User: The target is an HPt domain-containing protein from Bermanella.

Target sequence: MSDWPSQLPGLDINQALTQLGGKKNLYLRLMGMFMDGHAQDAEHIRAAANNQDWTSVYEINHALKGVTGNIAATDLYQLCVALDAKLKQENHDVAEELDQMPGAMAQLLESVETVKNLPAE

Starting nanobody: QVQLVESGGGLVQPRGSLRLSCAASGFTSSYLIMSWYRQAPGKEREMVSTIALEFGETNYSDSVKGRFTISRDNAKNTVYLHMNSLKPEDTAVYYCNAGLVPRGPWGQGTQVTVSS

A model of the two together, with the target as the first chain:
């Protein structure tokens, strides 16, 4: 029997597995869907913001918020929530959120890779 | 924007049944996890049941396993909680939430009261 860590940087594994009934393979499938579609979202959000394309920033961030919630990616999720709240108010003073997103994504991607290499039952 | 509206609560006698509904608007395939939570007076909010919408897999807390069933109607974008064999201990406000990160904002919820 192999035990997964309860958390990794930016990833609340215990929260996810508790809600999924301990189904590690299900959690791995959700992570795979995230990696396939969203690993570049922080770069795309920054590029859109640099072009003042706030519609694209909102749309990319809103999707990222949903998918980080699906995998309990808590740090990046909270940044997405903060950015989403500002954009809904047409508040474009978002440098704090945008400056933190690339680091939060990189941290998450490293943690997801670590989980993918853990034994699943 | 995703909006979740809970309904179907009420007053029931012990061993009675209720069906709660969680209607979603603005929900996309990117929101793959739906959960029911409950909060009794003076207690912390606790998970009751979770469904992985795309995969159909379900989970239940030990306190409701065998009595409650979570299900979905994809055509109506609605998730249900079928509650049977209700006990006074099930009295709580019931909430639905999307994803594995159950942090606010929460809706108003729907009150379930099981008479003692």
């Amino acid at each position: 029997m192999s035990d997964w860590p309860s958390q990794l940087p930016g990833l609340d594994i215990n929260q996810a597995l508790t809600q999924l009934g301990g189904k590690k393979n299900l959690y791995l499938r959700l992570m795979g869907m995230f990696m396939d579609g969203h690993a570049q979202d922080a770069e795309h959000i920054r590029a859109a913001a640099n072009n003042q394309d706030w519609t694209s920033v909102y749309e990319i961030n809103h999707a990222l918020k949903g998918v980080t919630g699906n995998i309990a990616a808590t740090d990046l999720y909270q940044l997405c929530v903060a950015l989403d709240a500002k954009l809904k108010q047409e508040n474009h003073d978002v440098a704090e959120e945008l400056d933190q997103m690339p680091g939060a994504m990189a941290q998450l991607l490293e943690s997801v890779e670590t989980v993918k290499n853990l034994p699943a039952e | 924007q995703v909006q979740l509206v809970e309904s179907g609560g009420g007053l029931v006698q012990p061993r009675g049944s209720l069906r709660l509904s969680c209607a979603a608007s603005g929900f996309t395939s990117s929101y793959l996890i739906m959960s029911w939570y409950r909060q009794a007076p003076g207690k912390e909010r606790e998970m009751v049941s979770t469904i992985a919408l795309e995969f159909g897999e379900t989970n239940y807390s030990d306190s409701v396993k065998g009595r409650f069933t979570i299900s979905r109607d994809n055509a109506k974008n609605t998730v249900y909680l079928h509650m049977n064999s209700l006990k006074p201990e099930d009295t709580a406000v019931y909430y639905c939430n999307a994803g594995l990160v159950p942090r606010g904002p929460w809706g108003q919820g729907t009150q379930v009261t099981v008479s003692s």

Nothing here has been measured: the structures and all effects on binding are computed predictions.

The first step is T50L, numbering sequentially along each chain. What happens?

Expert: The binder's Thr50, in CDR2, rests against the target's Gln19. The change is predicted to be damaging, and the complex no longer has a reliable pose. A larger, purely hydrophobic side chain may fit poorly beside that polar amide. The starting design remains the template, the best so far.

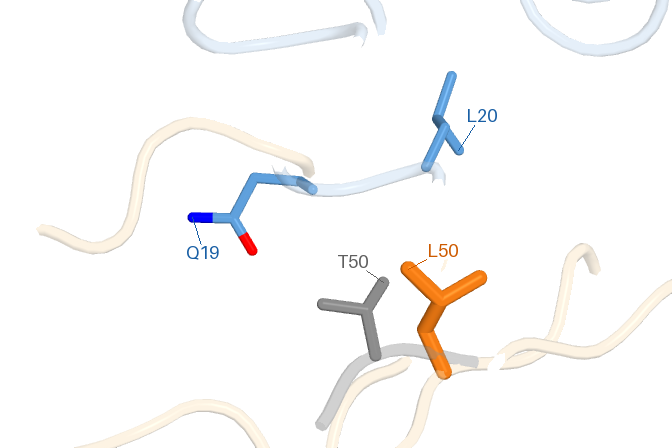
T50L near the target's Gln19 and Leu20, with the old side chain gray, the new one orange and target residues blue. Dashes in these pictures mark polar contacts in a single prediction; the text counts only contacts that most of the models share.

User: What about S30K in CDR1?

Expert: Ser30 hydrogen-bonds through its backbone to the target's Asn70. The variant ranks worse and is dropped. Lys30 finds no stable partner, while the binder's Tyr31 leaves the target's Gly66 and its Leu32 loses a backbone bond to Asn70. The long, charged side chain seems to unsettle the loop.

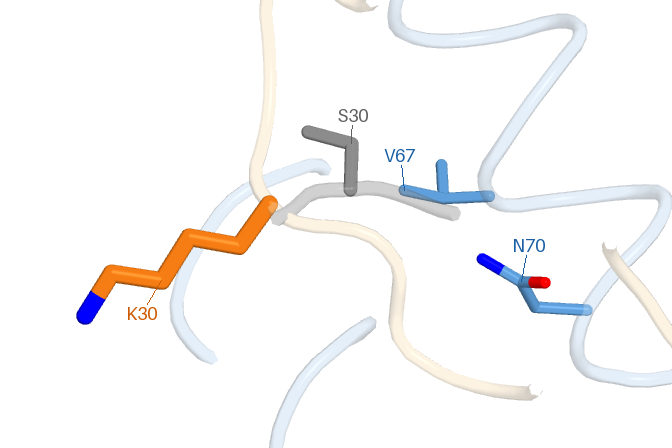
S30K beside the target's Val67 and Asn70.

User: And F55Y?

Expert: Phe55, in CDR2, lies across the target's Leu26, Arg29, Leu30 and Met33. Predicted binding is reduced, so phenylalanine stays. Tyrosine keeps only Leu26 and Arg29, and elsewhere the target's Lys88 and Ile71 lose contacts. The added hydroxyl may be unwelcome on this largely hydrophobic patch.

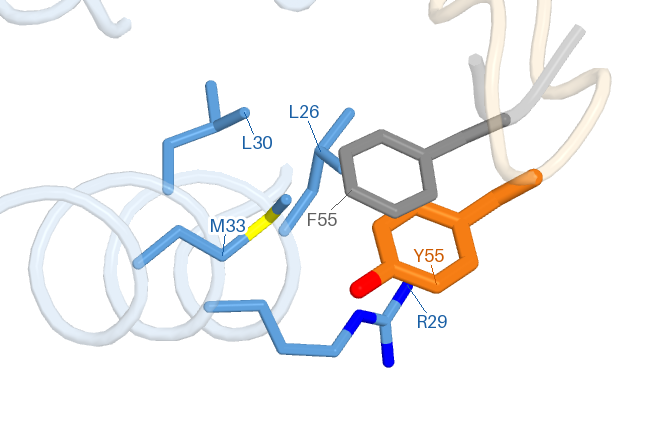
F55Y with the target's Leu26, Arg29, Leu30 and Met33.

User: How do S30Q, L32Q, I33L and V101S fare together?

Expert: In CDR1, Ser30 and Leu32 make backbone bonds to the target's Asn70, Leu32 also touches its Leu30 and Met33, and Ile33 meets its Leu30. Val101, in CDR3, contacts the target's Gly69, Ala72 and Tyr77. This is expected to be a weaker binder, so the template stands.

Gln30 keeps its bond and Leu33 adds the target's Leu20, but Gln32 retains only Met33. Ser101 trades valine's packing for backbone bonds to the target's Gln15 and Gln19. Lost packing may matter, though no single change can be blamed.

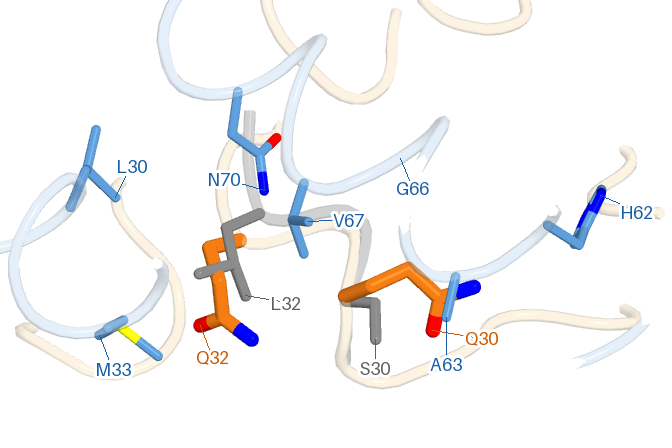
S30Q and L32Q near the target's Leu30, Met33, Ala63 and Asn70.

User: What does T50E do?

Expert: It replaces the threonine against the target's Gln19. Predicted binding is sharply reduced, and the change is discarded. No dependable pose emerges. Since leucine also ranks worse, room here is probably limited, and burying a charge could add to the cost.

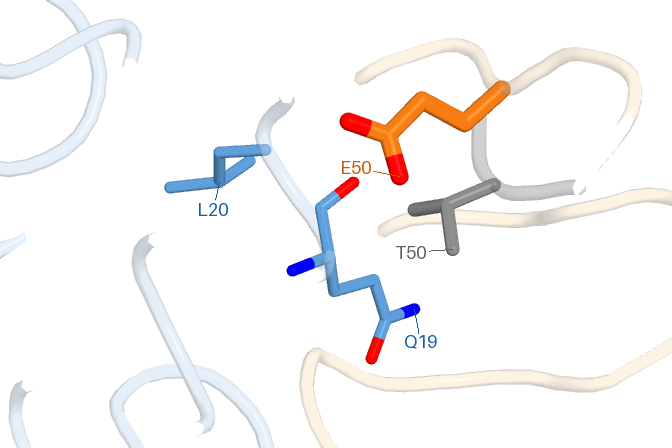
T50E beside the target's Gln19 and Leu20.

User: How about N59Y?

Expert: Asn59, in CDR2, hydrogen-bonds to the target's backbone at Thr18 and Gln19 and nestles against Leu20 and Gly21. Tyrosine is predicted to weaken binding and is not kept. It only grazes the target's Lys23, and the binder's Ser35 loses its bond to Gln19. A compact amide probably reaches this backbone in a way a bulky ring cannot.

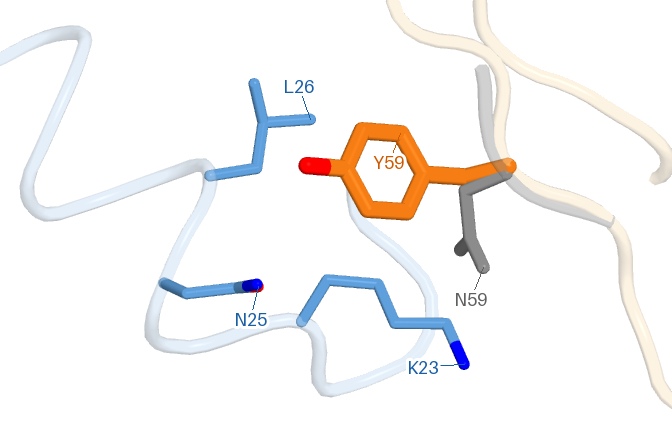
N59Y near the target's Lys23, Asn25 and Leu26, with the old binder overlaid on the new pose.

User: What follows from L100Y in CDR3?

Expert: Leu100 sits among the target's Ala16, Gln19, Leu20, Asn70, Ile71 and Ala72, with backbone bonds to Gln15 and Gly69. The change is predicted to be severely damaging, so leucine stays. The binder's placement becomes uncertain. This mostly nonpolar pocket may not accommodate a long ring with a polar tip.

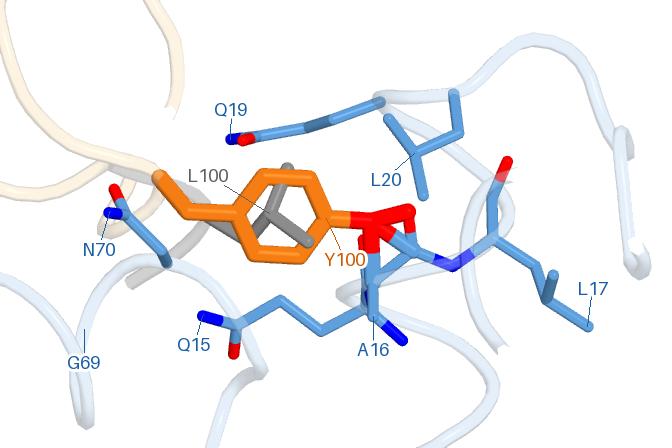
L100Y among the target's Gln15, Ala16, Gln19, Leu20, Gly69 and Asn70.

User: Suppose we combine S30L, Y31N, L32F and F55L.

Expert: On the target, Ser30 bonds to Asn70, Tyr31 touches Gly66, Leu32 contacts Leu30, Met33 and Asn70, and Phe55 covers the patch around Leu26. The combination ranks worse and is set aside.

The binder's Leu30 moves to the target's His38 and Val67, Asn31 bonds to Asn70 through its backbone, and Phe32 scarcely reaches Asn70. Leu55 keeps its partners except Met33. CDR1 appears to rearrange, but the individual effects cannot be separated.

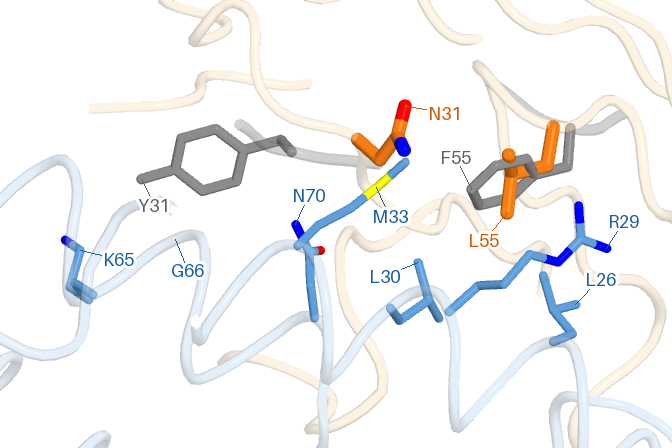
F55L and Y31N with the target's Leu26, Arg29, Met33, Gly66 and Asn70.

User: And S30D, Y31H, I33L and L100F?

Expert: Ser30, Tyr31 and Ile33 contact the target's Asn70, Gly66 and Leu30 respectively, while Leu100 fills the pocket. Together the changes are predicted to weaken binding, and none is kept.

Asp30 touches the target's Ala63 and Gly66 but loses the Asn70 bond, His31 makes little contact, and Leu33 adds Leu20. Phe100 preserves all of leucine's contacts, so a nonpolar ring can apparently fit. The cost may lie in CDR1, though that is not isolated.

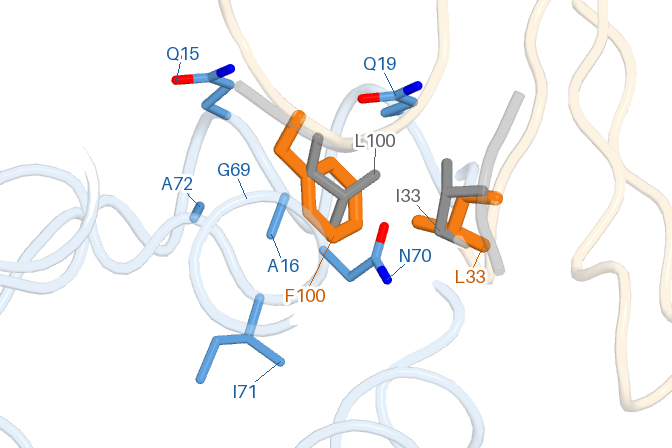
L100F and I33L with the target's Ala16, Gln19, Gly69, Asn70 and Ala72.

User: What about L100R?

Expert: This replaces the leucine enclosed by the target's Ala16, Leu20, Ile71 and Ala72. The variant is expected to be a much weaker binder, leaving the template as it is. Its pose cannot be trusted. Burying a long, charged side chain among those nonpolar residues is probably costly.

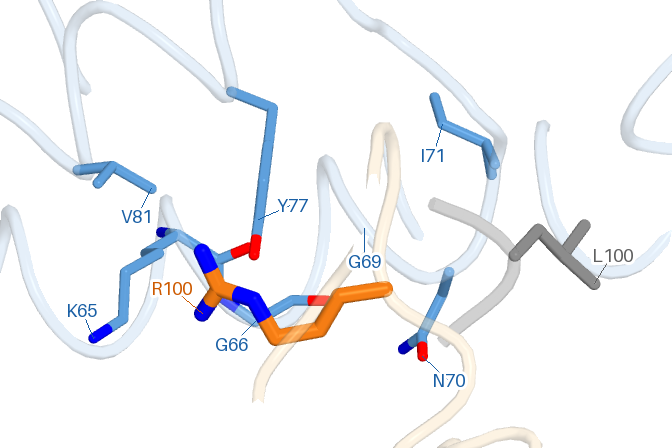
L100R overlaid on the earlier pose, near the target's Lys65, Gly69, Asn70 and Tyr77.

User: Next, S30G, Y31K, E57R and L100Q?

Expert: Ser30 and Tyr31 meet the target's Asn70 and Gly66, and Leu100 occupies the pocket. Glu57, in CDR2, forms a salt bridge with the target's Lys23 and touches Leu26. The set ranks far worse and is dropped. No convincing pose remains. Charge reversal beside Lys23 and a polar residue in the pocket are both plausible causes.

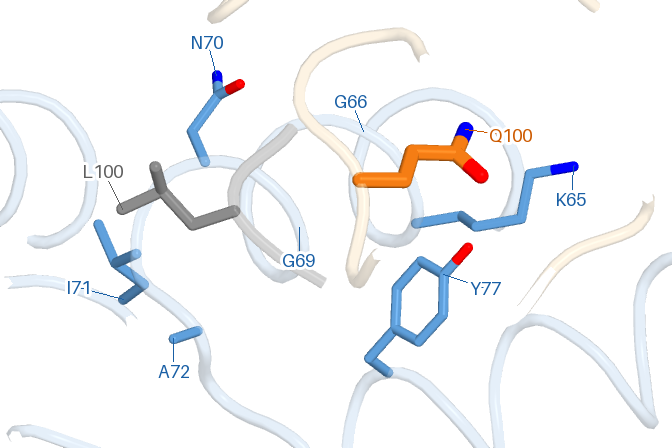
L100Q overlaid on the earlier pose, near the target's Gly69, Asn70, Ile71 and Ala72.

User: What do E54A, F55R, E57I and G99V give?

Expert: Glu54 just brushes the target's Met33, Phe55 covers the hydrophobic patch, and Glu57 pairs with Lys23. Gly99, in CDR3, lightly touches the target's Gln19, Gly69 and Asn70. Predicted binding is greatly reduced, so the template holds. The docking is unresolved. Removing the salt bridge and placing a positive charge near the target's Arg29 could both contribute.

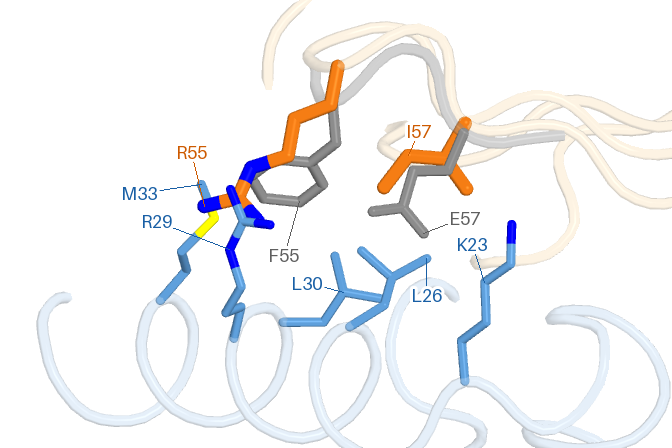
F55R and E57I overlaid on the earlier pose, with the target's Lys23, Leu26, Arg29 and Met33.

User: How does L32N fare?

Expert: Leu32 lies against the target's Leu30, Met33 and Asn70, with a backbone bond to Asn70. The change is predicted to be advantageous and enters the template.

Asn32 keeps that bond and the Leu30 contact. The binder's Gly26 and Tyr31 gain hydrogen bonds with the target's His62, and Ser30 gains one with the backbone of Ala63. Asparagine's shape may let CDR1 settle against that helix. Polarity alone is a doubtful explanation, since the earlier set containing Gln32 ranks worse.

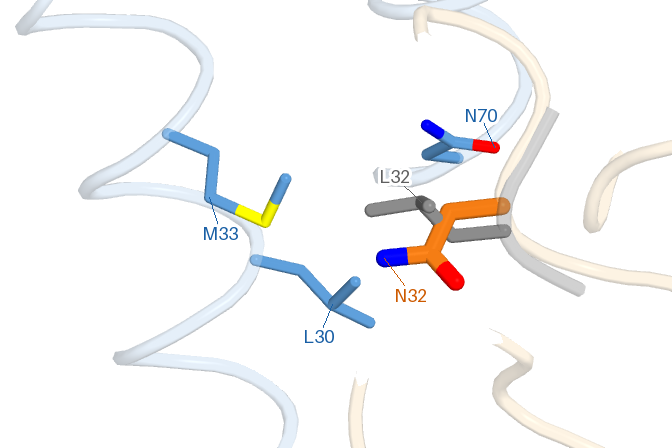
L32N with the target's Leu30, Met33 and Asn70.

User: From there, what about S30G, I33V, A52V and P102K?

Expert: Ser30 now bonds to the target's Ala63 and Asn70. Ile33 touches the target's Leu30 and bonds to Asn70 through its backbone. Ala52, in CDR2, meets the target's Leu26, and Pro102, in CDR3, skims its Gln15. The combination ranks better and becomes the template.

Gly30 keeps only the Asn70 bond, while the other three retain their partners. The binder's Thr50 gains a bond to the backbone of the target's Gln19, although the new His62 bonds disappear. These contacts do not clearly explain the gain, and the credit belongs to the set.

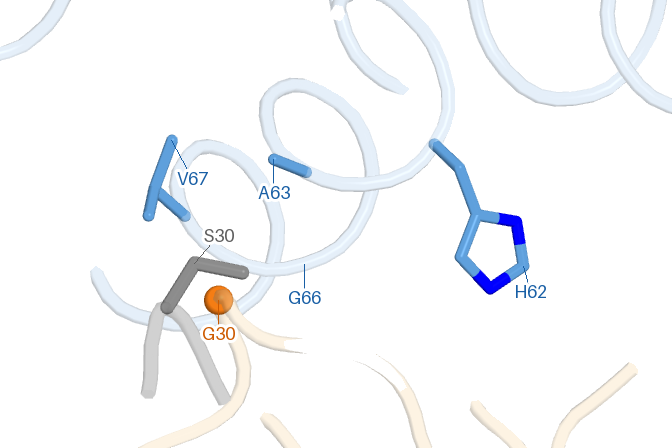
S30G near the target's His62, Ala63, Gly66 and Val67.

User: And R103S?

Expert: Arg103, in CDR3, hydrogen-bonds to the target's Gln78. Predicted binding is improved, and the change is carried forward. Serine makes the same bond, while the binder's Val101 loses contact with the target's Gly69. No added contact explains the result, but a short, neutral side chain may bond at less cost than a flexible, charged one.

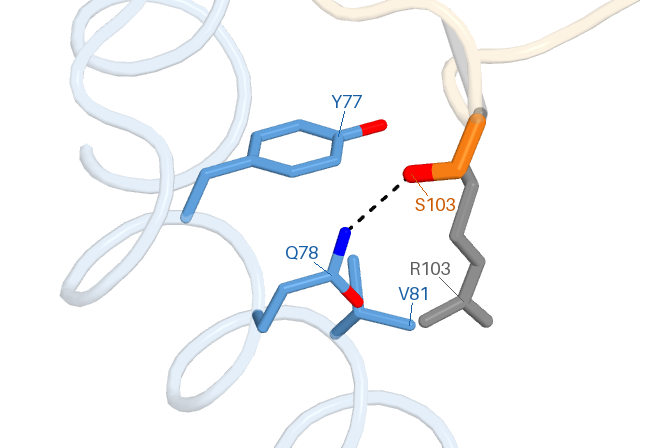
R103S beside the target's Tyr77, Gln78 and Val81.

User: What happens with G30S, N32L, V101T and S103D?

Expert: Gly30 and Asn32 make backbone bonds to the target's Asn70, Val101 rests on its Ala72, Thr74 and Tyr77, and Ser103 bonds to its Gln78. This set is predicted to be damaging and is not adopted.

Ser30, Leu32 and Asp103 keep those bonds, but Thr101 makes only glancing contacts, and the binder's Val33 lets go of Asn70. Reverting CDR1 or making position 101 polar could each be responsible.

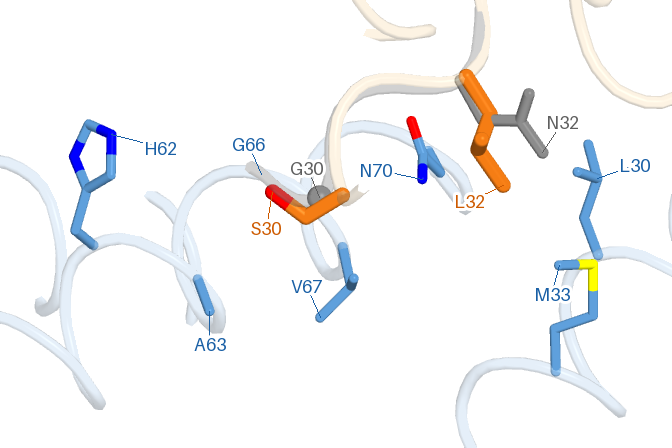
G30S and N32L near the target's Met33, Ala63, Gly66 and Asn70.

User: How about S35I?

Expert: Ser35, at the end of CDR1, hydrogen-bonds to the target's Gln19. With isoleucine the design is expected to be a weaker binder, so serine stays. Ile35 touches Gln19 but cannot make that bond, and the binder's Leu100 loses contact with Gln19 and Ala72. Despite new contacts elsewhere, the target's glutamine seems to need a small polar partner here.

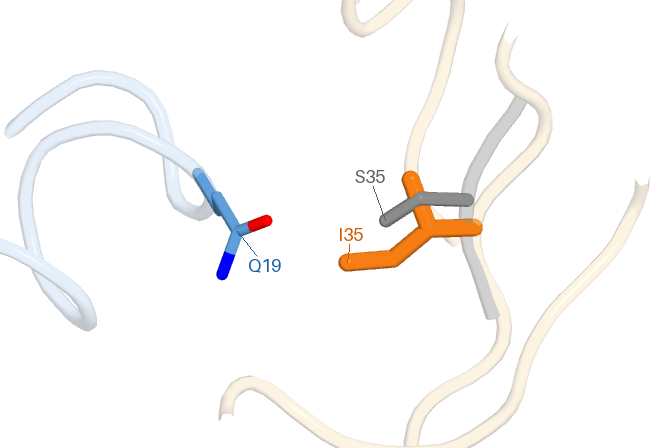
S35I beside the target's Gln19.

User: And F55L on its own?

Expert: In this template, Phe55 contacts the target's Leu26, Arg29 and Met33. The change is predicted to be tolerated, ranking about the same, and the template keeps phenylalanine. Leucine retains only Arg29, so broad coverage of this patch seems dispensable here. Tyrosine's earlier penalty may therefore reflect its hydroxyl more than its lost contacts.

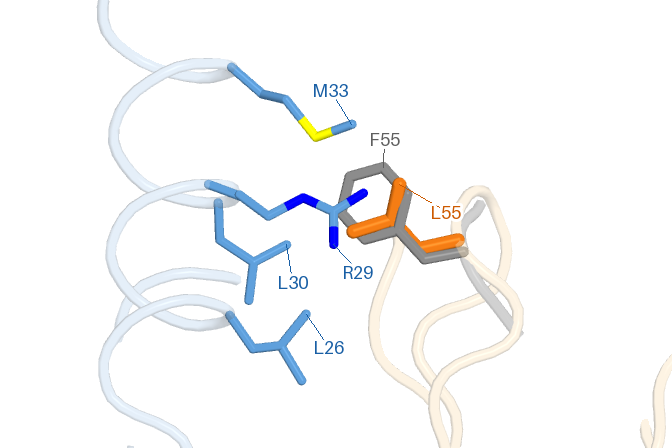
F55L with the target's Leu26, Arg29, Leu30 and Met33.

User: Which design is best overall?

Expert: The one carrying S30G, L32N, I33V, A52V, P102K and R103S. It ranks far better than the start, and its interface is predicted with confidence.

Final nanobody: QVQLVESGGGLVQPRGSLRLSCAASGFTSGYNVMSWYRQAPGKEREMVSTIVLEFGETNYSDSVKGRFTISRDNAKNTVYLHMNSLKPEDTAVYYCNAGLVKSGPWGQGTQVTVSS

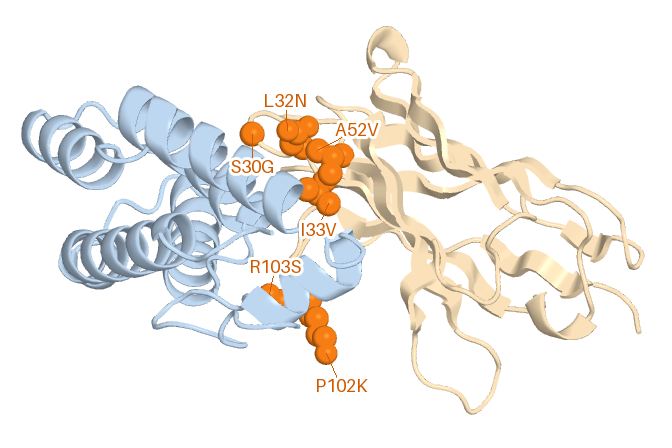
The final complex, with the target pale blue, the binder pale orange and side chains that differ from the start as orange spheres.

User: What does this target want from a binder?

Expert: The predictions favor a hydrophobic anchor, Leu100, in the pocket around the target's Ala16, Leu20 and Ala72, with Val101 beside it on Tyr77. They also favor compact polar partners for the target's Gln19: Ser35, Thr50 and Asn59, supported by the framework's Tyr37.

In CDR1, the preferred design presents the backbone of Gly30, Asn32 and Val33 to the target's Asn70, with Asn32 the only one supported by an advantageous single change. In CDR2, it keeps a nonpolar residue at 55 and Glu57 opposite the target's Lys23, although Glu57 is changed only in combinations. Serine is preferred to arginine at 103, facing the target's Gln78.

The predictions argue against tyrosine or arginine at binder position 100, bulkier residues at 35, 50 and 59, lysine at 30 and tyrosine at 55.